Interviewer: The target is a DSBA-like thioredoxin domain-containing protein from Candidatus Marsarchaeota group 2.

Target sequence: MVIQPMARVSLPSVVVVHYVDPVCPWGLGVERVVDELKGIYRDRLGVEYRVCVAVDDIDQWMQRYGFDSKSIVDFHKKISSLMGVSFDPEFIFKIGLNTSRPACRALKAAQRQDELKASKYFRRMLKAFLIDVRPYNQDNIFAIAREAGLDDQKLSRDVNSKSVEEELNKDMEEREKIGASFQDIVISTAEGRSERVSGIFQVDSIVEIIDRLLPGLHKYTQGARLGVGQ

Starting nanobody: QVKLQQSGGGLVQPGGSLRLSCAASESISGVYVMGWYRQAPGNQRELVATITSGGTINYADSVKGRFTISRDNAKNTVYLQMNNLEPGDTAVYYCNLELLKDYGPPYDYWGQGTQVTVSS

Here is the predicted structure of the unmutated complex.
Amino acid sequence: MVIQPMARVSLPSVVVVHYVDPVCPWGLGVERVVDELKGIYRDRLGVEYRVCVAVDDIDQWMQRYGFDSKSIVDFHKKISSLMGVSFDPEFIFKIGLNTSRPACRALKAAQRQDELKASKYFRRMLKAFLIDVRPYNQDNIFAIAREAGLDDQKLSRDVNSKSVEEELNKDMEEREKIGASFQDIVISTAEGRSERVSGIFQVDSIVEIIDRLLPGLHKYTQGARLGVGQ
Amino acid sequence: QVKLQQSGGGLVQPGGSLRLSCAASESISGVYVMGWYRQAPGNQRELVATITSGGTINYADSVKGRFTISRDNAKNTVYLQMNNLEPGDTAVYYCNLELLKDYGPPYDYWGQGTQVTVSS
Repeated sequence: MVIQPMARVSLPSVVVVHYVDPVCPWGLGVERVVDELKGIYRDRLGVEYRVCVAVDDIDQWMQRYGFDSKSIVDFHKKISSLMGVSFDPEFIFKIGLNTSRPACRALKAAQRQDELKASKYFRRMLKAFLIDVRPYNQDNIFAIAREAGLDDQKLSRDVNSKSVEEELNKDMEEREKIGASFQDIVISTAEGRSERVSGIFQVDSIVEIIDRLLPGLHKYTQGARLGVGQ
Repeated sequence: QVKLQQSGGGLVQPGGSLRLSCAASESISGVYVMGWYRQAPGNQRELVATITSGGTINYADSVKGRFTISRDNAKNTVYLQMNNLEPGDTAVYYCNLELLKDYGPPYDYWGQGTQVTVSS
């Protein structure tokens, strides 16, 4: 018989919400900062993901923004430079992207299995499609889920369900109400204070914002001498 | 809609200094590149200096070591300190803001232009 630890994990003092699409390049830069924040705040930081469709129809997306093949590549190079993260600026064409909705539905369904594996799945999809330029299709979407440790048979049953559609729509409605962009995080405290942070890819700037919301939190979590002699 | 109001500029002797200012009409939320371009008569518009929302700065080779870009986020203002000015710096200087929101192309905003003249 294995004795399992009975320790209770404290609720996080601050929660970061990231609005994500598995083929949106902004996710590469934001996730790097989120990983750095996890290293600083550890169990004091909760991270939540809301899944939102960035490109529901590639032709409509291009028409809405006046994109052509060259301007998409130029735009991706600009994003890469601003984030300080490299990815293939031609990925949309190389992977054959027509709509990001299937990947978004899969990520939403993955969250129902395991939040940690779903976040790993999200980051693996970003790498697979934007950096490795693997073909964008259902077979590869599910293969990446298996690589992240998810049950791809359960995923296949869930991705077209009405409940996944409803959860996805709820996330997209929340994003619209808040006015959040794919390059944003929303920082919230247990006391209900919140701040939307846009386009900051340097962790120190975010630490300053968190310090304003909860003074001294990072110093507390970086090995401050808590409760003993203090 | 963001409006960019430029100030500064004018006539200066070679070796002199000027400071240009560009104030945005509202706080800028999002990923941006803000900076200065210049255009002399008969020439193409050229990049002078930029600063990103993340603080990364870039200078044209022709102005490195002489010009300094900076920003004051509380005032939504970007500055260009121009030192050791040369006649070749004579141009109309334009402030530019490229604002990236969501997964779509930048929105471009331009200031009205400010004349800088370095007398020979």

Designer: All structures and outcomes here are computed predictions, with nothing measured in a lab.

Interviewer: Judge the nanobody's Tyr103Phe variant: does binding to the target drop?

Designer: Yes, predicted binding drops steeply. Tyr103, in the CDR3 loop, nestles among the target's Cys24, Pro25, Ala54, Val55, Trp61, Phe75, His76 and Ile79. Its backbone hydrogen-bonds to Trp61 and its side chain to His76. Phenylalanine keeps the ring but lacks the hydroxyl, and the nanobody can no longer be placed reliably on the target. The hydroxyl's bond probably anchors the ring in this largely hydrophobic pocket. The starting design remains the template, the best so far, on which the next round builds.

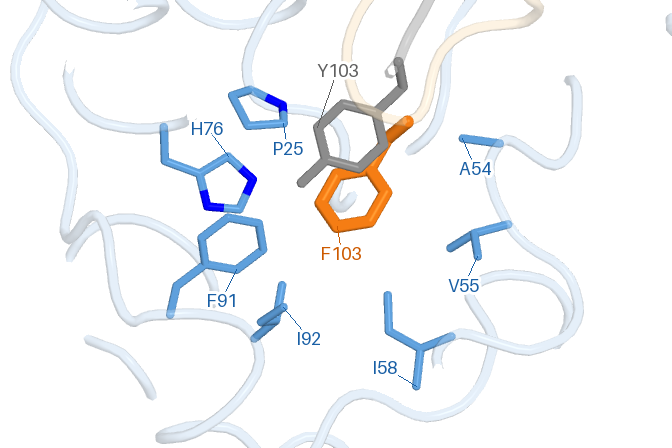
Tyr103Phe, with the old side chain gray, the new one orange, and target residues including Pro25, Val55 and His76 blue. Only one of the repeated predictions is pictured each time, with dashes for its possible hydrogen bonds; the discussion ignores those that don't recur across predictions.

Interviewer: What's the effect of Leu100Ile+Tyr103Phe on binding?

Designer: Negative, and strongly so in the prediction. In the template, CDR3's Leu100 rests against the target's Trp26, Lys78 and Leu82, with a backbone hydrogen bond to Gln183. Isoleucine branches closer to the backbone, but there is no trustworthy complex to show how it fits. Tyr103Phe is very damaging alone, so I can't isolate the isoleucine's effect. Neither is kept.

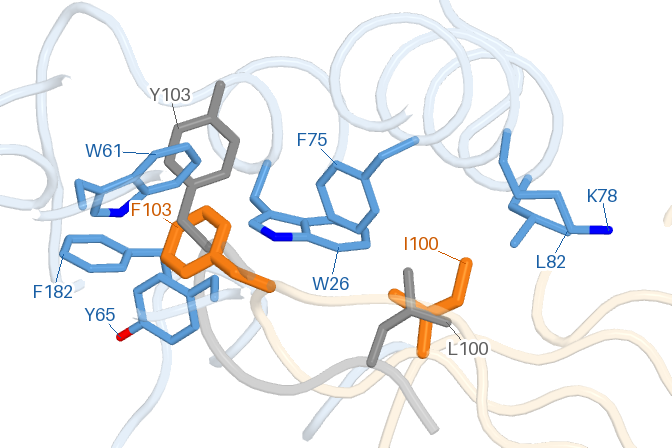
Leu100Ile+Tyr103Phe, with target residues including Trp26, Trp61, Lys78 and Leu82.

Interviewer: Is it true that Thr52Leu+Tyr103Phe would leave binding unaffected?

Designer: No, binding is predicted to fall sharply. Thr52, in CDR2, touches the target's Leu82. A leucine could in principle extend that hydrophobic contact, but the variant has no dependable binding arrangement. Thr52Leu evidently doesn't make up for the missing tyrosine hydroxyl, and the template stands.

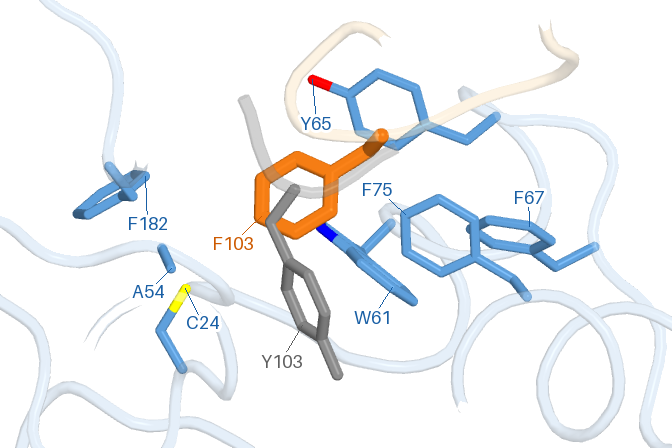
The pair's Tyr103Phe substitution, with target residues including Cys24, Trp61 and Phe75.

Interviewer: Is binding diminished in the Pro106Ala variant?

Designer: No, it is essentially undiminished in the model. CDR3's Pro106 leans on the target's Lys78, which alanine only grazes. The nanobody's Ser53 gains a hydrogen bond to the backbone of target Gly199, while its Thr52 and Tyr103 lose their packing against target Leu82 and Ile79, respectively. The proline ring seems dispensable, but with no net gain the template keeps it.

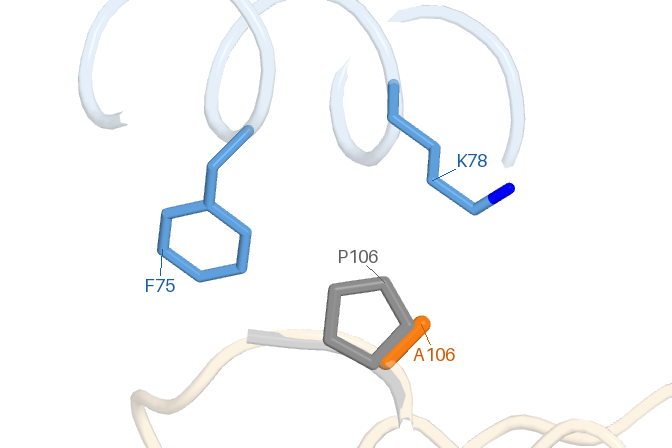
Pro106Ala beside the target's Phe75 and Lys78.

Interviewer: Should I expect Val31Asp+Gly54Arg to boost binding?

Designer: Yes, a boost is predicted. Val31, in CDR1, contacts the target's Trp26, Leu82, Gln183, Gly199 and Phe201. Aspartate stays against Trp26 and Phe201 and hydrogen-bonds to Gln183, which valine's side chain cannot do. In CDR2, Gly54 hardly reaches target Gln202, whereas arginine lies along target Leu82 and Met83, despite the like charge of target Arg32 nearby.

Elsewhere, the nanobody's Ser53 and Asp102 gain backbone hydrogen bonds to target Gln202 and Ser181, respectively, and its Ser29 loses a bond to target Ser198. Either substitution could drive the improvement, and both enter the template.

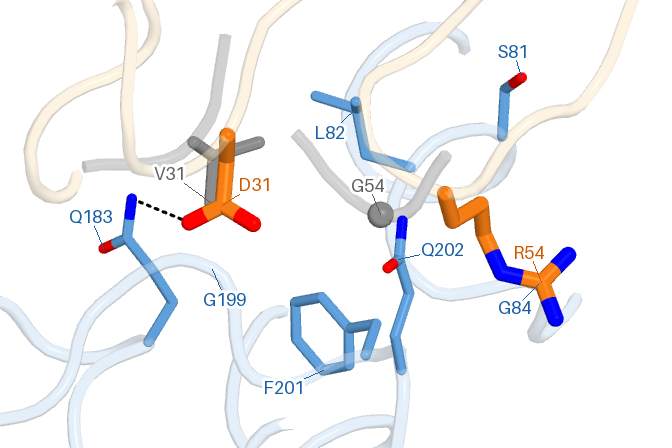
Val31Asp+Gly54Arg, with target residues including Leu82, Gln183, Phe201 and Gln202.

Interviewer: Judge Gly104His on that template: does binding drop?

Designer: No, predicted binding holds steady. Gly104, in CDR3, only skims the target's Tyr65, Phe67 and Phe75. Histidine settles against Tyr65, and nanobody Pro106 picks up Phe75. However, the nanobody loses Asp31's contact with target Trp26, Leu100's with target Leu82, and Asp102's backbone bond to target Ser181. Gains and losses may cancel, and glycine stays.

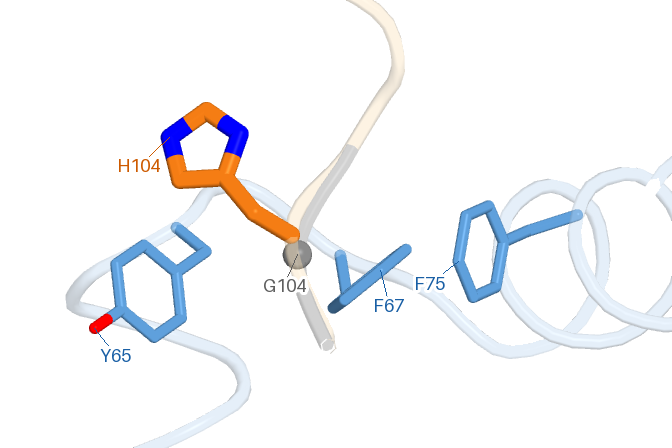
Gly104His near the target's Tyr65, Phe67 and Phe75.

Interviewer: What does Gly30Pro+Asp102Gln do to binding?

Designer: Weakens it, and severely, according to the prediction. CDR1's Gly30 just brushes the target's Ser198 and Gly199. CDR3's Asp102 is far more engaged, with a salt bridge to target Arg175 and hydrogen bonds to Trp26, Ser181, Phe182 and Gln183. The variant finds no convincing placement. Glutamine removes the negative charge and proline restricts the backbone, so either could be responsible. Both are discarded.

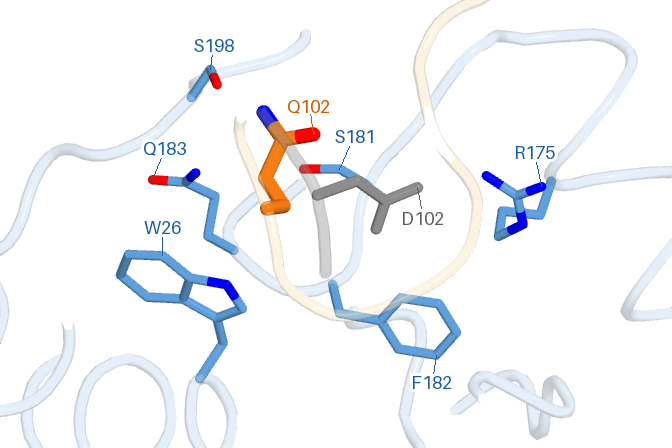
The pair's Asp102Gln substitution, with target residues including Trp26, Arg175, Ser181 and Phe182.

Interviewer: Would Gly30Thr alone leave binding unaffected?

Designer: No, computed binding drops. Threonine makes only glancing contact with the target's Ser198 and Gly199, as glycine does, and with Gln183 and Phe201. Neighbouring Asp31 gains packing against target Gly199 but loses its hydrogen bond to Gln183. The nanobody's backbone bonds from Ser53 to target Gln202 and Asp102 to target Ser181 also go. A branched side chain may shift the loop, so the template keeps Gly30.

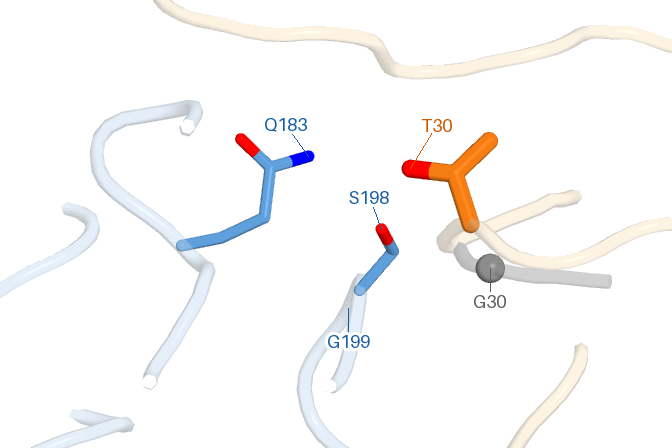
Gly30Thr beside the target's Gln183, Ser198 and Gly199.

Interviewer: Is binding diminished with Tyr103Thr?

Designer: Yes, greatly diminished in the prediction, with no reliable complex. Threonine has a hydroxyl, but is presumably too short to reach the target's His76 or fill the space that tyrosine occupies against Trp61 and Phe75. Tyr103 stays.

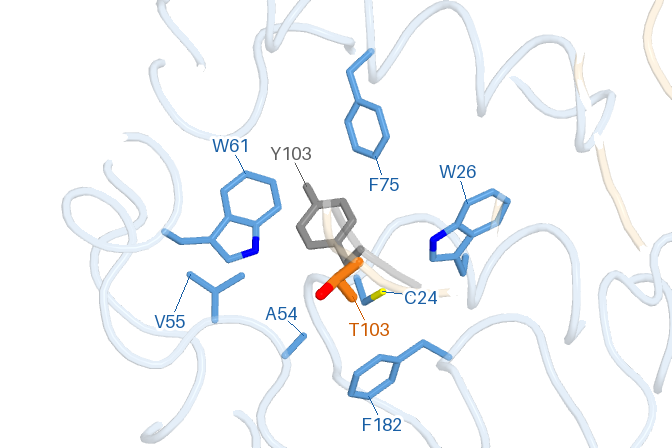
Tyr103Thr, with target residues including Cys24, Val55, Trp61 and Phe75.

Interviewer: Should I expect a boost from Tyr103His?

Designer: No, expect a large decline, as the model again cannot settle the nanobody on the target. Histidine is aromatic and can hydrogen-bond, but is smaller and more polar. Taken with phenylalanine and threonine, this suggests that the pocket needs both a large ring and a hydroxyl at its tip to meet target His76. The template is unchanged.

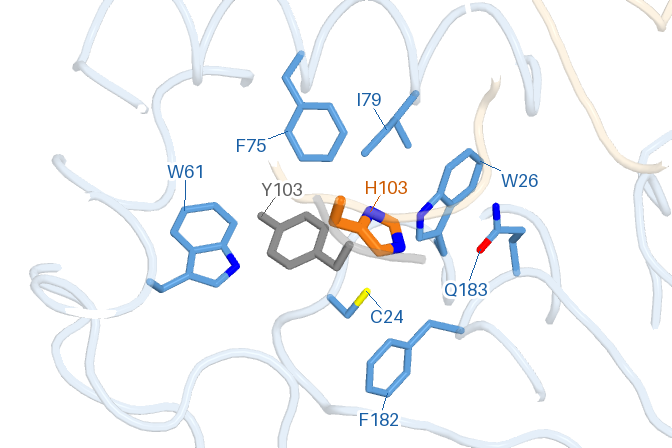
Tyr103His laid onto the earlier design's pose, with target residues including Cys24, Trp61, Phe75 and Ile79.

Interviewer: Judge the Gly104Arg variant: does binding drop?

Designer: No, predicted binding climbs. Where glycine offers only faint contact, arginine rests against the target's Tyr65. A long, positively charged side chain can pair well with an aromatic face, which may help here. Histidine also reaches Tyr65 without benefit, though, so that contact alone doesn't explain the gain. The difference may be that arginine costs no contacts elsewhere. Arg104 joins the template.

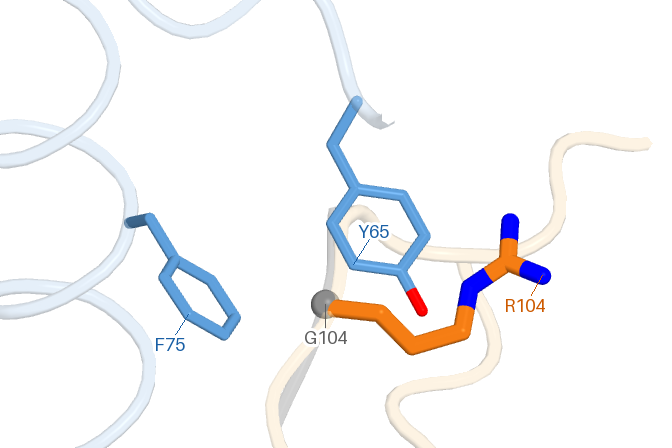
Gly104Arg near the target's Tyr65 and Phe75.

Interviewer: What's the effect of Asp31Ala?

Designer: Negative, as modelled. Alanine gives up aspartate's packing against the target's Trp26 and Phe201 and its hydrogen bond to Gln183, leaving a light touch on Leu82. Nanobody Leu100 gains contact with target Ile79, but Ser53 loses its bond to target Gln202 and Arg54 its contact with target Gly84. Aspartate appears to contribute in its own right, at least relative to alanine, and it stays.

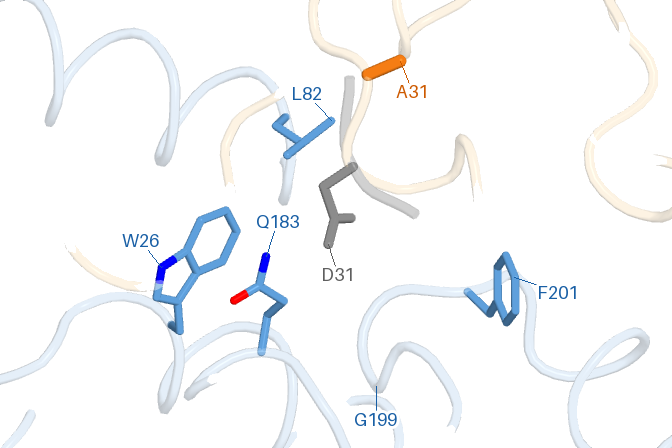
Asp31Ala, with target residues including Trp26, Leu82, Gln183 and Phe201.

Interviewer: Is it true that Glu98Arg would leave binding unaffected?

Designer: No, binding is expected to plunge. Glu98, in CDR3, forms a salt bridge with the target's Lys78. With arginine, no credible complex emerges, plausibly because an attraction becomes a repulsion between positive charges, though the extra bulk could matter too. Glu98 is retained.

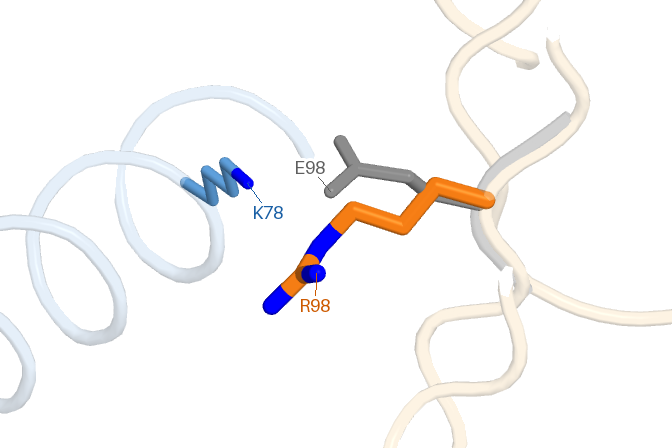
Glu98Arg laid onto the earlier design's pose, with the target's Lys78.

Interviewer: Is binding diminished in the Val33Ile variant?

Designer: No, predicted binding is enhanced. In this template, CDR1's Val33 has no consistent contact with the target. Isoleucine, one carbon larger, reaches the target's Lys78 and Leu82, and nanobody Leu100 gains contact with target Ile79. The added bulk probably fills a small gap against that helix. Ile33 is carried forward.

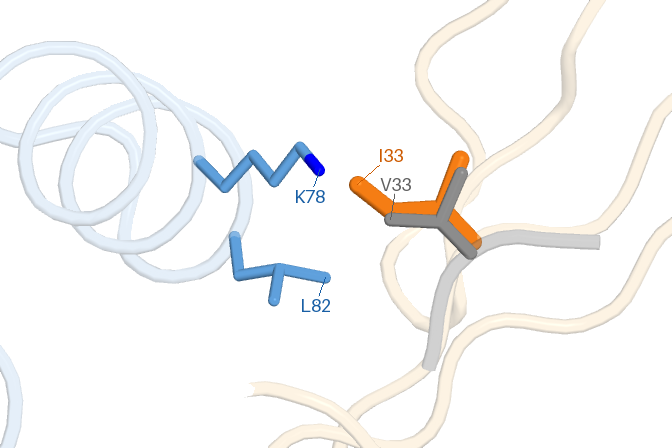
Val33Ile beside the target's Lys78 and Leu82.

Interviewer: Which design is best overall?

Designer: The one carrying Val31Asp+Val33Ile+Gly54Arg+Gly104Arg. It has a confidently modelled interface and is predicted to bind far better than the start.

Final sequence: QVKLQQSGGGLVQPGGSLRLSCAASESISGDYIMGWYRQAPGNQRELVATITSRGTINYADSVKGRFTISRDNAKNTVYLQMNNLEPGDTAVYYCNLELLKDYRPPYDYWGQGTQVTVSS

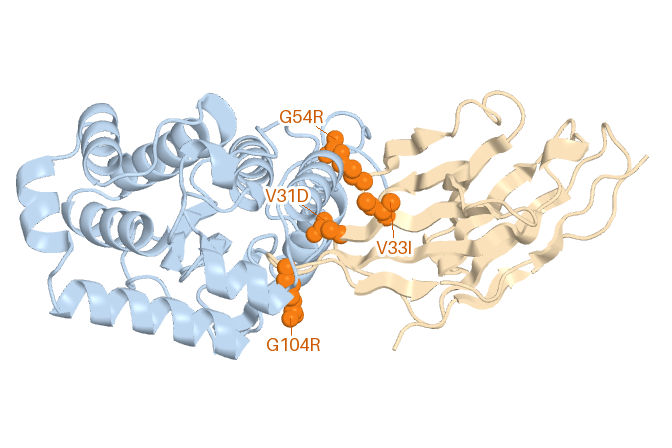
The whole final complex, with the target pale blue, the nanobody pale orange, and side chains that differ from the start as orange spheres.

Interviewer: What does this target want from a binder?

Designer: The predictions favor an interface centred on CDR3. Tyr103 fills the pocket and bonds to target His76, Leu100 covers the hydrophobic surface around target Trp26 and Leu82, and the acidic Glu98 and Asp102 meet target Lys78 and Arg175, respectively.

Around that core, they favor aspartate at 31 to bond with target Gln183, isoleucine at 33 against the helix, and arginine at 104 against target Tyr65. Arginine at 54 adds packing on target Leu82 and Met83, though its separate benefit is untested. Position 106 tolerates alanine.

They argue against replacing Tyr103, even with phenylalanine, reversing the charge at 98, trimming 31 to alanine, or putting threonine at 30. Keeping Asp102 also looks prudent, although that rests on its contacts and a paired substitution.